Designing a nanobody against an IS110 family transposase

The target was an IS110 family transposase from Paenibacillus, possibly a single domain of it: MEPVVGVDVAKGSSVIQAFQKRNEPVGKAIVIEHVASGFEQFTEVLGALQAETGVAPVVVLEATGHYHRALVSCLNRSGYTYYIVNPLPSNRAKGTQFTQS

The starting nanobody, numbered sequentially along its chain: QVQLVESGGGSVQAGGSLRLSCAASGYISSTYAMGWFRQAPGKEREGVAALRVANGRTYYADSVKGRFTVSLDNAKNTVYLQMNSLKPEDTALYYCAAVRLGSADLLDPDDYDYWGQGTQVTVSA

Co-folded model of the target and the binder:
């Protein structure tokens, strides 16, 4: 079972929550600013989960509009798999997984 | 769940050295950060040094840089604080602490969830 990082994307910042398995949170929710130091912290969280589990985490971004673009750029450079969940359509799908952009 | 027990405190003259140990119950996994904190009488608890387990990155307060070294021995589940060139202002109760993931500022005591009971360090002039 791969680890997951859920991301609630907002303007200028995001709230992230790591999970070792689905529904098993690791640590507290963390606020990440959309600046270089925040993206470094984000990749450190991903790396720590990967080191503990042996499996690269999957990132699930919940976003409206275009505020997720910087995070997606970070994820593409780092090579992590991610999915973008549209908050309006999220309550009609089978949980957390939607389109990847 | 982590339980932490500090040891190695004591009295030493200025210029001396001490090594503090923090034994952790169970395995310290890669998601942990470990920190050392201190509190002198009448002062607030302050961060001294910290370490991220996953990548070994260390963090130090400006007041101790170059004098203190934090390290981890995974085989013994033990975090160390090597304190060199000790000064009277280093006199304090030293605590070991742990948190899973944590924030960007690993020297902030409010980010830590698990705490030891502390070990006293006294540095005489």
């Amino acid at each position: 079972m791969e680890p997951v990082v859920g991301v609630d994307v907002a303007k200028g910042s995001s709230v992230i929550q790591a999970f070792q398995k689905r529904n098993e949170p690791v640590g507290k929710a963390i606020v990440i600013e959309h600046v270089a130091s925040g993206f470094e912290q984000f990749t450190e969280v991903l790396g720590a989960l990967q080191a503990e589990t042996g499996v690269a985490p999957v990132v699930v971004l919940e976003a409206t509009g275009h505020y997720h673009r910087a995070l997606v750029s970070c994820l593409n450079r780092s090579g992590y798999t991610y999915y973008i969940v549209n908050p309006l359509p999220s309550n009609r799908a089978k949980g957390t997984q939607f389109t990847q952009s | 769940q982590v339980q932490l027990v500090e040891s190695g405190g004591g009295s030493v003259q200025a210029g001396g050295s001490l090594r503090l140990s923090c034994a952790a119950s169970g395995y310290i996994s890669s998601t942990y950060a470990m920190g050392w904190f201190r509190q002198a009488p009448g002062k607030e608890r302050e961060g001294v040094a910290a370490l991220r387990v996953a990548n070994g990155r260390t963090y130090y307060a400006d007041s101790v840089k170059g004098r203190f070294t934090v390290s981890l021995d995974n085989a013994k589940n033990t975090v160390y604080l090597q304190m060199n060139s000790l000064k009277p202002e280093d006199t304090a109760l030293y605590y070991c602490a742990a948190v899973r993931l944590g924030s960007a500022d690993l020297l902030d005591p409010d980010d830590y969830d698990y705490w030891g009971q502390g070990t006293q360090v006294t540095v005489s002039a």

Every structure here, and every gain or loss in binding, is a computational estimate rather than a measurement.

Step 1. We begin with R52→N in CDR2 and R100→L in CDR3. The binder's R52 had a salt bridge to target E44, while R100 lay against target V26 and paired with target E52. The variant showed sharply reduced predicted binding compared with the starting design, which remained our reference, the best design so far. No reliable pose emerged. Removing positive charge opposite these glutamates may have hurt, though we cannot say which mutation mattered.

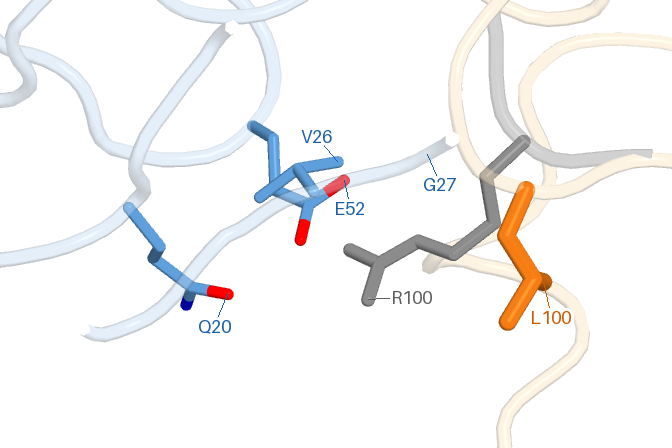
R100→L overlaid on the reference pose near target V26 and E52, with the old side chain gray, the new one orange and target residues blue. Here and below, any dashes link polar atoms that lie close in one sampled model; a bond that most other predictions lack is treated as absent in the text.

Step 2. Next came S30→R, N55→R and L101→A, one in each binding loop. S30 rested on target A51 and E52, N55 grazed target E44, and L101 sat on target V26 and V45. With these on the binder, computed binding was far down against the reference, and the complex could not be placed with confidence. Alanine plausibly left the valines uncovered, although either arginine could also have interfered.

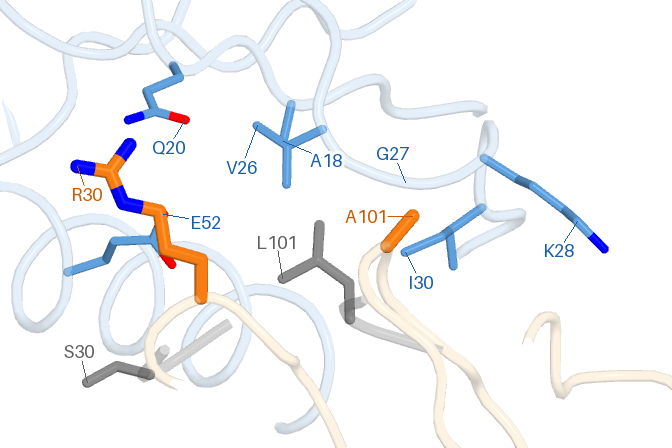
L101→A and S30→R, overlaid on the reference pose near target V26, I30 and E52.

Step 3. This variant combined T31→Y, R100→N and D113→Y. In CDR1, T31 touched target V26, L49 and E52 and hydrogen-bonded to that glutamate. R100 also held target E52, and D113 formed a salt bridge with target K28. Predicted affinity decreased steeply relative to the reference, with no dependable pose. Tyrosine may have been too large for the threonine's niche, and it could not replace the charge of D113.

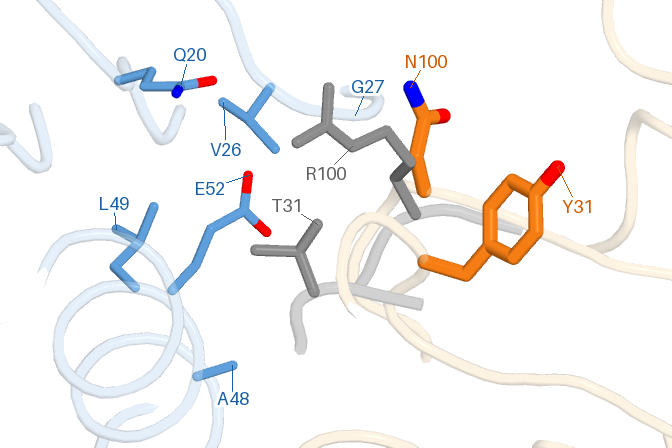
R100→N and T31→Y, superimposed on the reference pose beside target V26, L49 and E52.

Step 4. Here S30→R was paired with G102→Q. The serine lay on target A51 and E52, and the CDR3 glycine only brushed target I30 and Q41. In the model, these mutations strongly disfavored binding, and the binding mode became uncertain. Notice that both put long side chains where there had been little or none, so crowding is a reasonable guess.

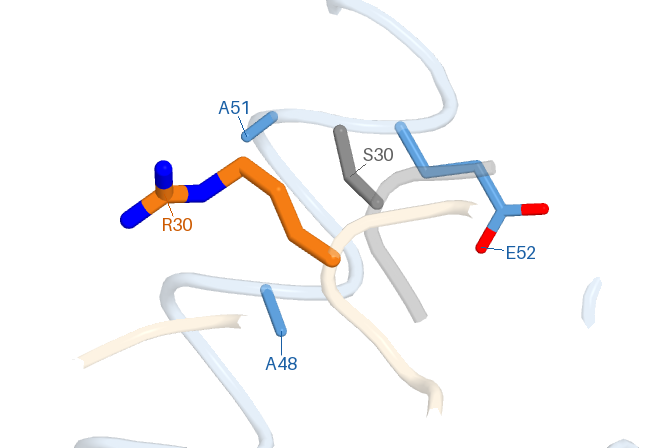
S30→R with target A48, A51 and E52.

Step 5. Now take S30→I and A54→V. Both sites faced the same target helix, S30 at its A51 and E52, and A54 at its A48. Should the binder carry this pair, the prediction was that its affinity would fall a long way. No trustworthy pose was found. Both new residues branch close to the backbone, which might be awkward against a helix, and isoleucine also gives up the serine's hydroxyl.

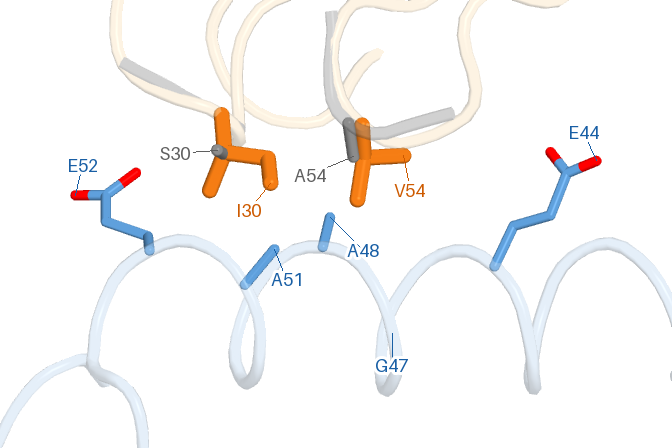
S30→I and A54→V on the reference pose, facing target A48, A51 and E52.

Step 6. The mutations R100→K and D113→F changed the CDR3 residues that paired with target E52 and K28, respectively. For predicted binding, the combination was very harmful, leaving the pose unresolved. Lysine kept the positive charge, whereas phenylalanine offered target K28 no countercharge, so I would tentatively suspect position 113.

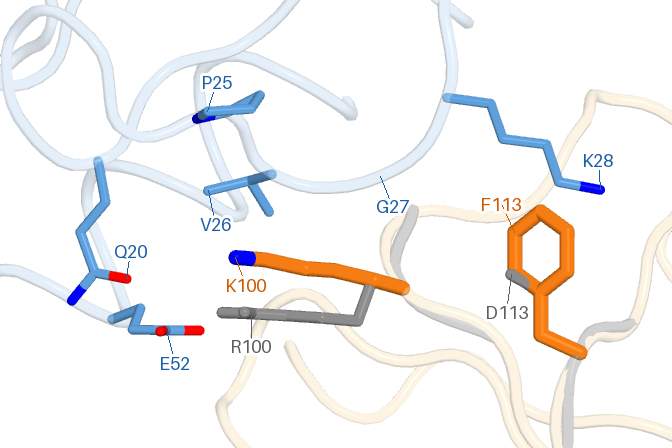
R100→K and D113→F, overlaid on the reference pose near target V26, K28 and E52.

Step 7. We then come to the rim, with Y59→L, G102→D and D111→N. Y59 skimmed target E44, G102 target I30 and Q41, and D111 target K28. The variant showed greatly reduced binding in the calculation and had no convincing pose. Such faint contacts do not explain the result, although burying an aspartate near target I30 could be costly.

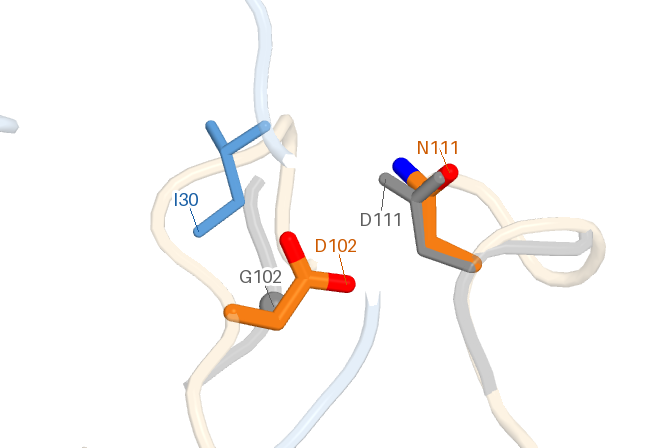
G102→D and D111→N, superimposed on the reference pose with target I30.

Step 8. Histidine went in at three sites: S29→H, T31→H and N55→H. S29 and T31 both hydrogen-bonded to target E52, and N55 lay at the edge of target E44. With these on the binder, predicted binding was far below the reference, and the model could not settle on a complex. The rings may have fitted poorly where small hydroxyl side chains had approached the glutamate.

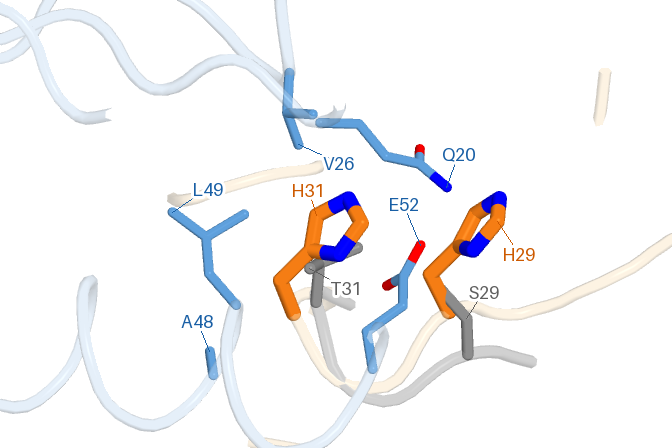
T31→H and S29→H on the reference pose, near target V26, L49 and E52.

Step 9. The next pair was S29→N and R57→N. S29 hydrogen-bonded to target E52, and R57, in CDR2, made a salt bridge with target E44. Computed affinity decreased relative to the reference, less severely than in the earlier steps, though again without a reliable pose. Asparagine can still hydrogen-bond, but it lacks arginine's reach and charge, which may account for the loss.

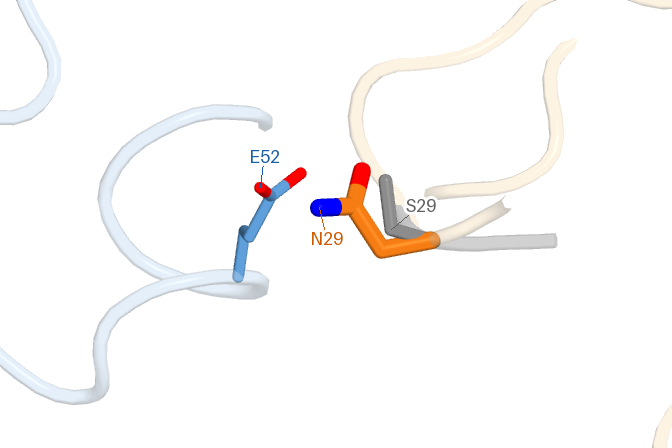
S29→N, overlaid on the reference pose beside target E52.

Step 10. Consider A54→Y with R100→N. A54 touched only target A48, while R100 contacted target V26 and bridged to target E52. Together these mutations favored binding in the model, and the variant became the reference. Y54 spread across target E44, G47, A48 and A51, and N100 settled against target G27. CDR1 rearranged its hold on target E52: the binder's Y27 and the backbone of S30 gained hydrogen bonds, while S29 and T31 lost theirs. Glycine and alanines leave a flat patch on a helix, and covering it with a ring probably helped. The mutations were not tested separately, but the R100 salt bridge was evidently dispensable here.

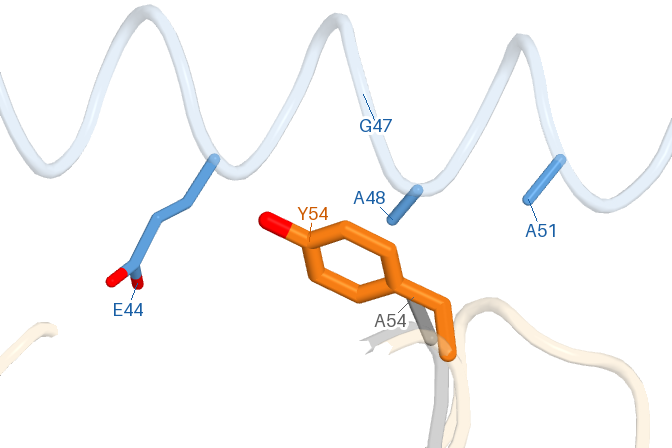
A54→Y with target E44, G47, A48 and A51.

Step 11. On that background came Y54→W, L101→I and G102→A. Y54 covered the helical patch, L101 now touched target V26 and I30, and G102 barely reached target I30 and Q41. Should the binder carry all three, its affinity was expected to rise greatly, and this became the new reference. W54 kept the patch covered and added a hydrogen bond to target E44, presumably through its ring NH. I101 contacted target V26, G27, I30 and V45, and the A102 backbone hydrogen-bonded to target Q41. The binder's R52 also gained a hydrogen bond to target Q41 and packing against target E44, to which N55 now hydrogen-bonded. Fuller nonpolar packing and a richer polar network probably shared the credit.

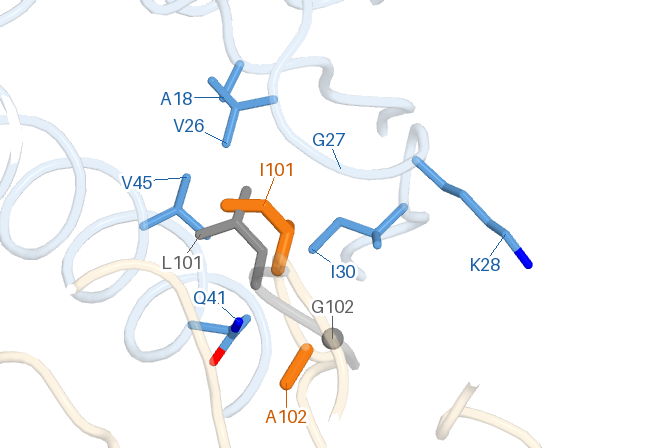
L101→I and G102→A among target V26, G27, I30, Q41 and V45.

Step 12. We move to W54→F, S103→Q and A104→L. W54 lay on the helix and hydrogen-bonded to target E44, S103 grazed target I30 and Q41, and A104 rested on target Q41. For computed binding, this set was highly detrimental, so the reference stayed. F54 covered the same residues without the hydrogen bond, Q103 met target I30, and L104 still touched target Q41. Hydrogen bonds also vanished from the binder's S30, R52 and N55 to target E52, Q41 and E44, respectively. The missing ring NH or the added CDR3 bulk may have unsettled the network.

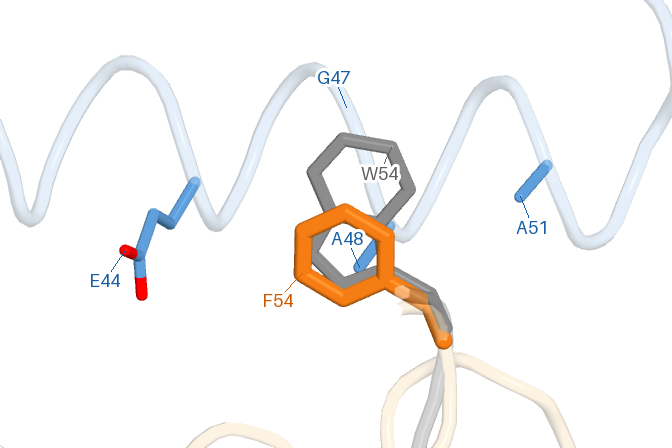
W54→F with target E44, G47, A48 and A51.

Step 13. This step brought S29→Y, I101→L and A104→T. S29 lay against target E52, I101 against target V26, G27, I30 and V45, and A104 against target Q41. The variant showed much weaker predicted binding than the reference, and its pose was uncertain. Leucine had been workable at 101 in earlier references, so the larger residues at 29 and 104 may well have contributed.

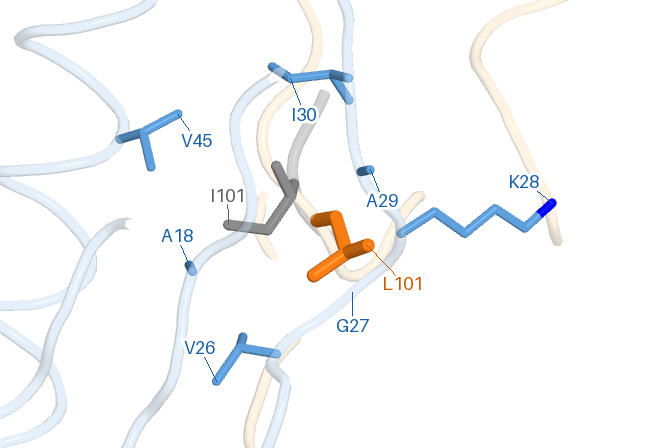
I101→L, superimposed on the reference pose among target V26, G27, I30 and V45.

Step 14. Next were S30→A and I101→Q. S30 touched target A51 and held target E52 through side-chain and backbone hydrogen bonds, while I101 occupied the nonpolar patch around target V26 and V45. With this pair on the binder, modelled binding was far down, and no credible pose remained. Alanine has no hydroxyl and glutamine brings a polar amide into greasy surroundings, so either could explain it.

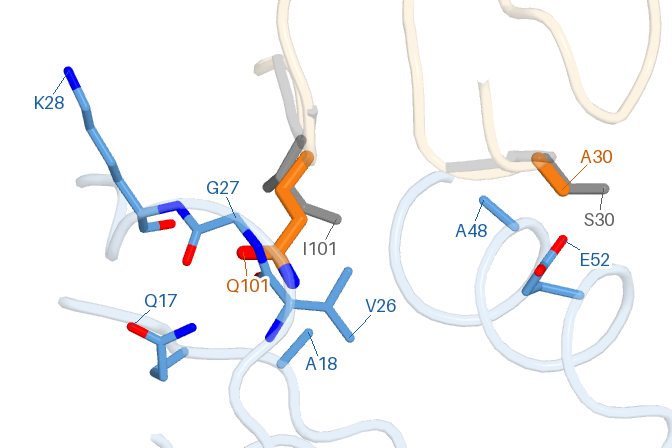
I101→Q and S30→A on the reference pose, near target V26, G27 and E52.

Step 15. Here we have S30→K, R57→K and N100→E. S30 hydrogen-bonded to target E52, R57 by now bridged to target E40 as well as E44, and N100 lay on target G27. Predicted affinity decreased markedly relative to the reference, with no secure placement. Lysine may span neighboring glutamates less well than arginine or overfill the serine's site, and E100 might be repelled by target E52.

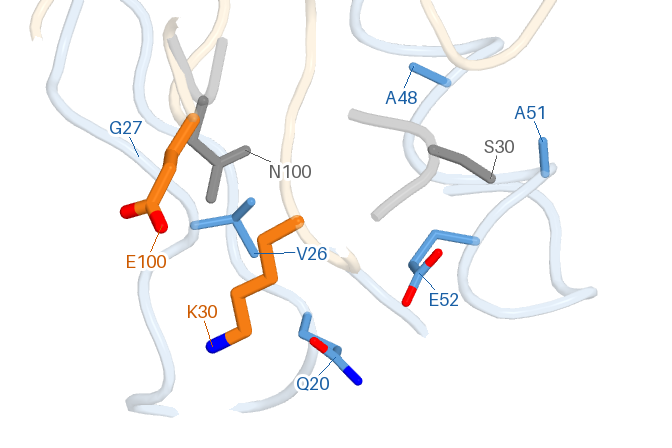
S30→K and N100→E, overlaid on the reference pose near target G27, A51 and E52.

Step 16. The mutations were T31→S, R52→Y and D113→E. T31 nestled against target V26, A48 and L49, the binder's R52 engaged target Q41 and E44, and D113 paired with target K28. These changes heavily disfavored binding in the calculation, which gave no clear pose. Losing the arginine's charge seems the likeliest cause, though dropping a methyl at 31 or lengthening the acid at 113 could also matter.

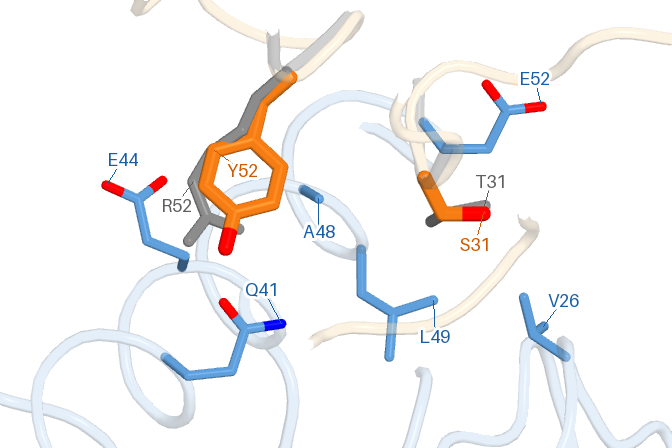
T31→S and R52→Y on the reference pose, beside target V26, Q41, E44 and L49.

Step 17. Then came T31→I, Y59→H and S103→Y. T31 sat against target V26, A48 and L49, whereas Y59 only skirted target E44, and S103 target I30 and Q41. Should the binder carry these, its affinity was predicted to fall sharply, and the pose was unreliable. Isoleucine looks chemically suited to that niche, so the contacts give no clear explanation, though added bulk at 31 or 103 is possible.

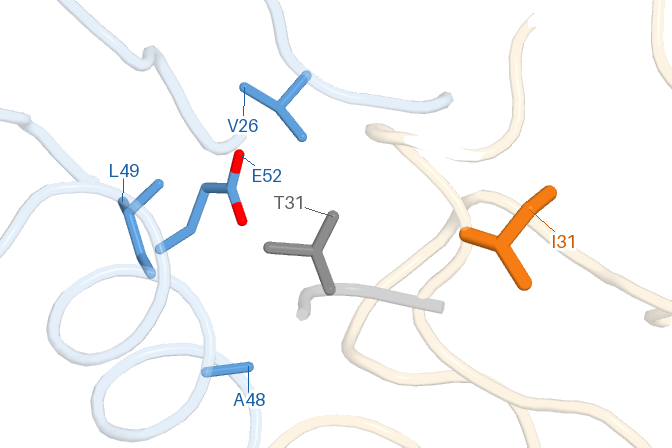
T31→I, superimposed on the reference pose beside target V26, A48 and L49.

Step 18. Take I101→M with A104→S. I101 contacted target V26, G27, I30 and V45, and A104 touched target Q41. For predicted binding, the pair was very harmful. S104 still met target Q41, but M101 kept only target V26 and V45. In CDR1, S30 lost its side-chain hydrogen bond to target E52, and T31 lost contact with target L49. Flexible, unbranched methionine perhaps filled the patch less well and let the binder shift.

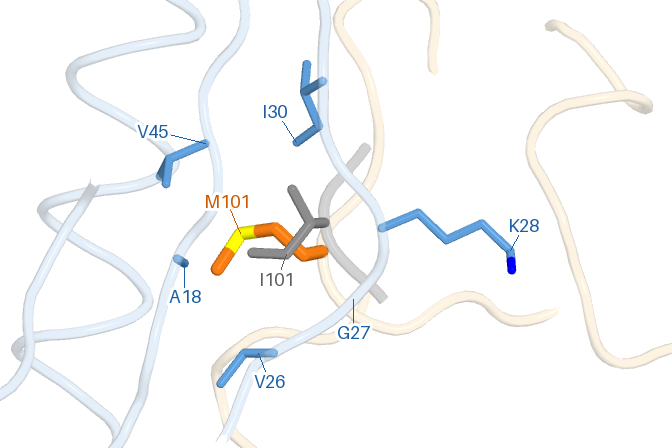
I101→M among target V26, G27, I30 and V45.

The best design overall was therefore the one from step 11, carrying A54→W, R100→N, L101→I and G102→A. It had a confidently modelled interface and far better predicted binding than the start: QVQLVESGGGSVQAGGSLRLSCAASGYISSTYAMGWFRQAPGKEREGVAALRVWNGRTYYADSVKGRFTVSLDNAKNTVYLQMNSLKPEDTALYYCAAVNIASADLLDPDDYDYWGQGTQVTVSA

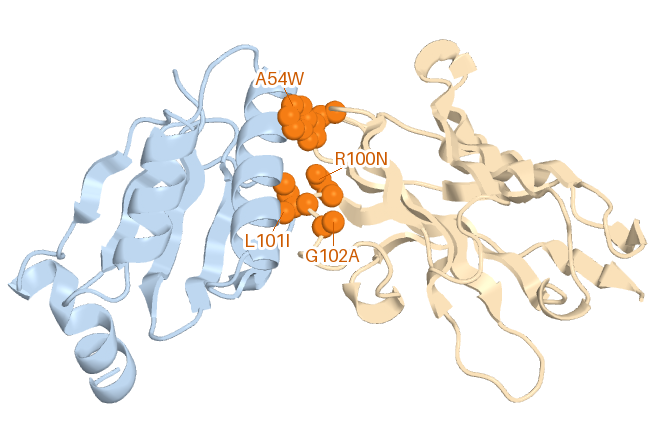
The final complex, with the target pale blue, the binder pale orange and side chains that differ from the start as orange spheres.

So what did this target want? The predictions favored a broad aromatic residue at binder position 54, ideally tryptophan, covering target G47, A48 and A51 while hydrogen-bonding to target E44. They favored isoleucine at 101 against target V26, G27, I30 and V45, flanked by a neutral asparagine at 100 and a small alanine at 102, whose backbone reached target Q41.

Around that core, the favored design had arginines at 52 and 57 for the target's acidic E40 and E44, helped by N55, and aspartate at 113 for target K28. In CDR1, the binder's Y27 and S30 held target E52, while a compact T31 fitted against target V26, A48 and L49.

The predictions argued against bulk at binder positions 29 to 31 and 102 to 104, against a small or polar residue at 101, and against giving up the charges at 52, 57 and 113. Since mutations always came in groups, these lessons are inferences from combinations rather than verdicts on single residues.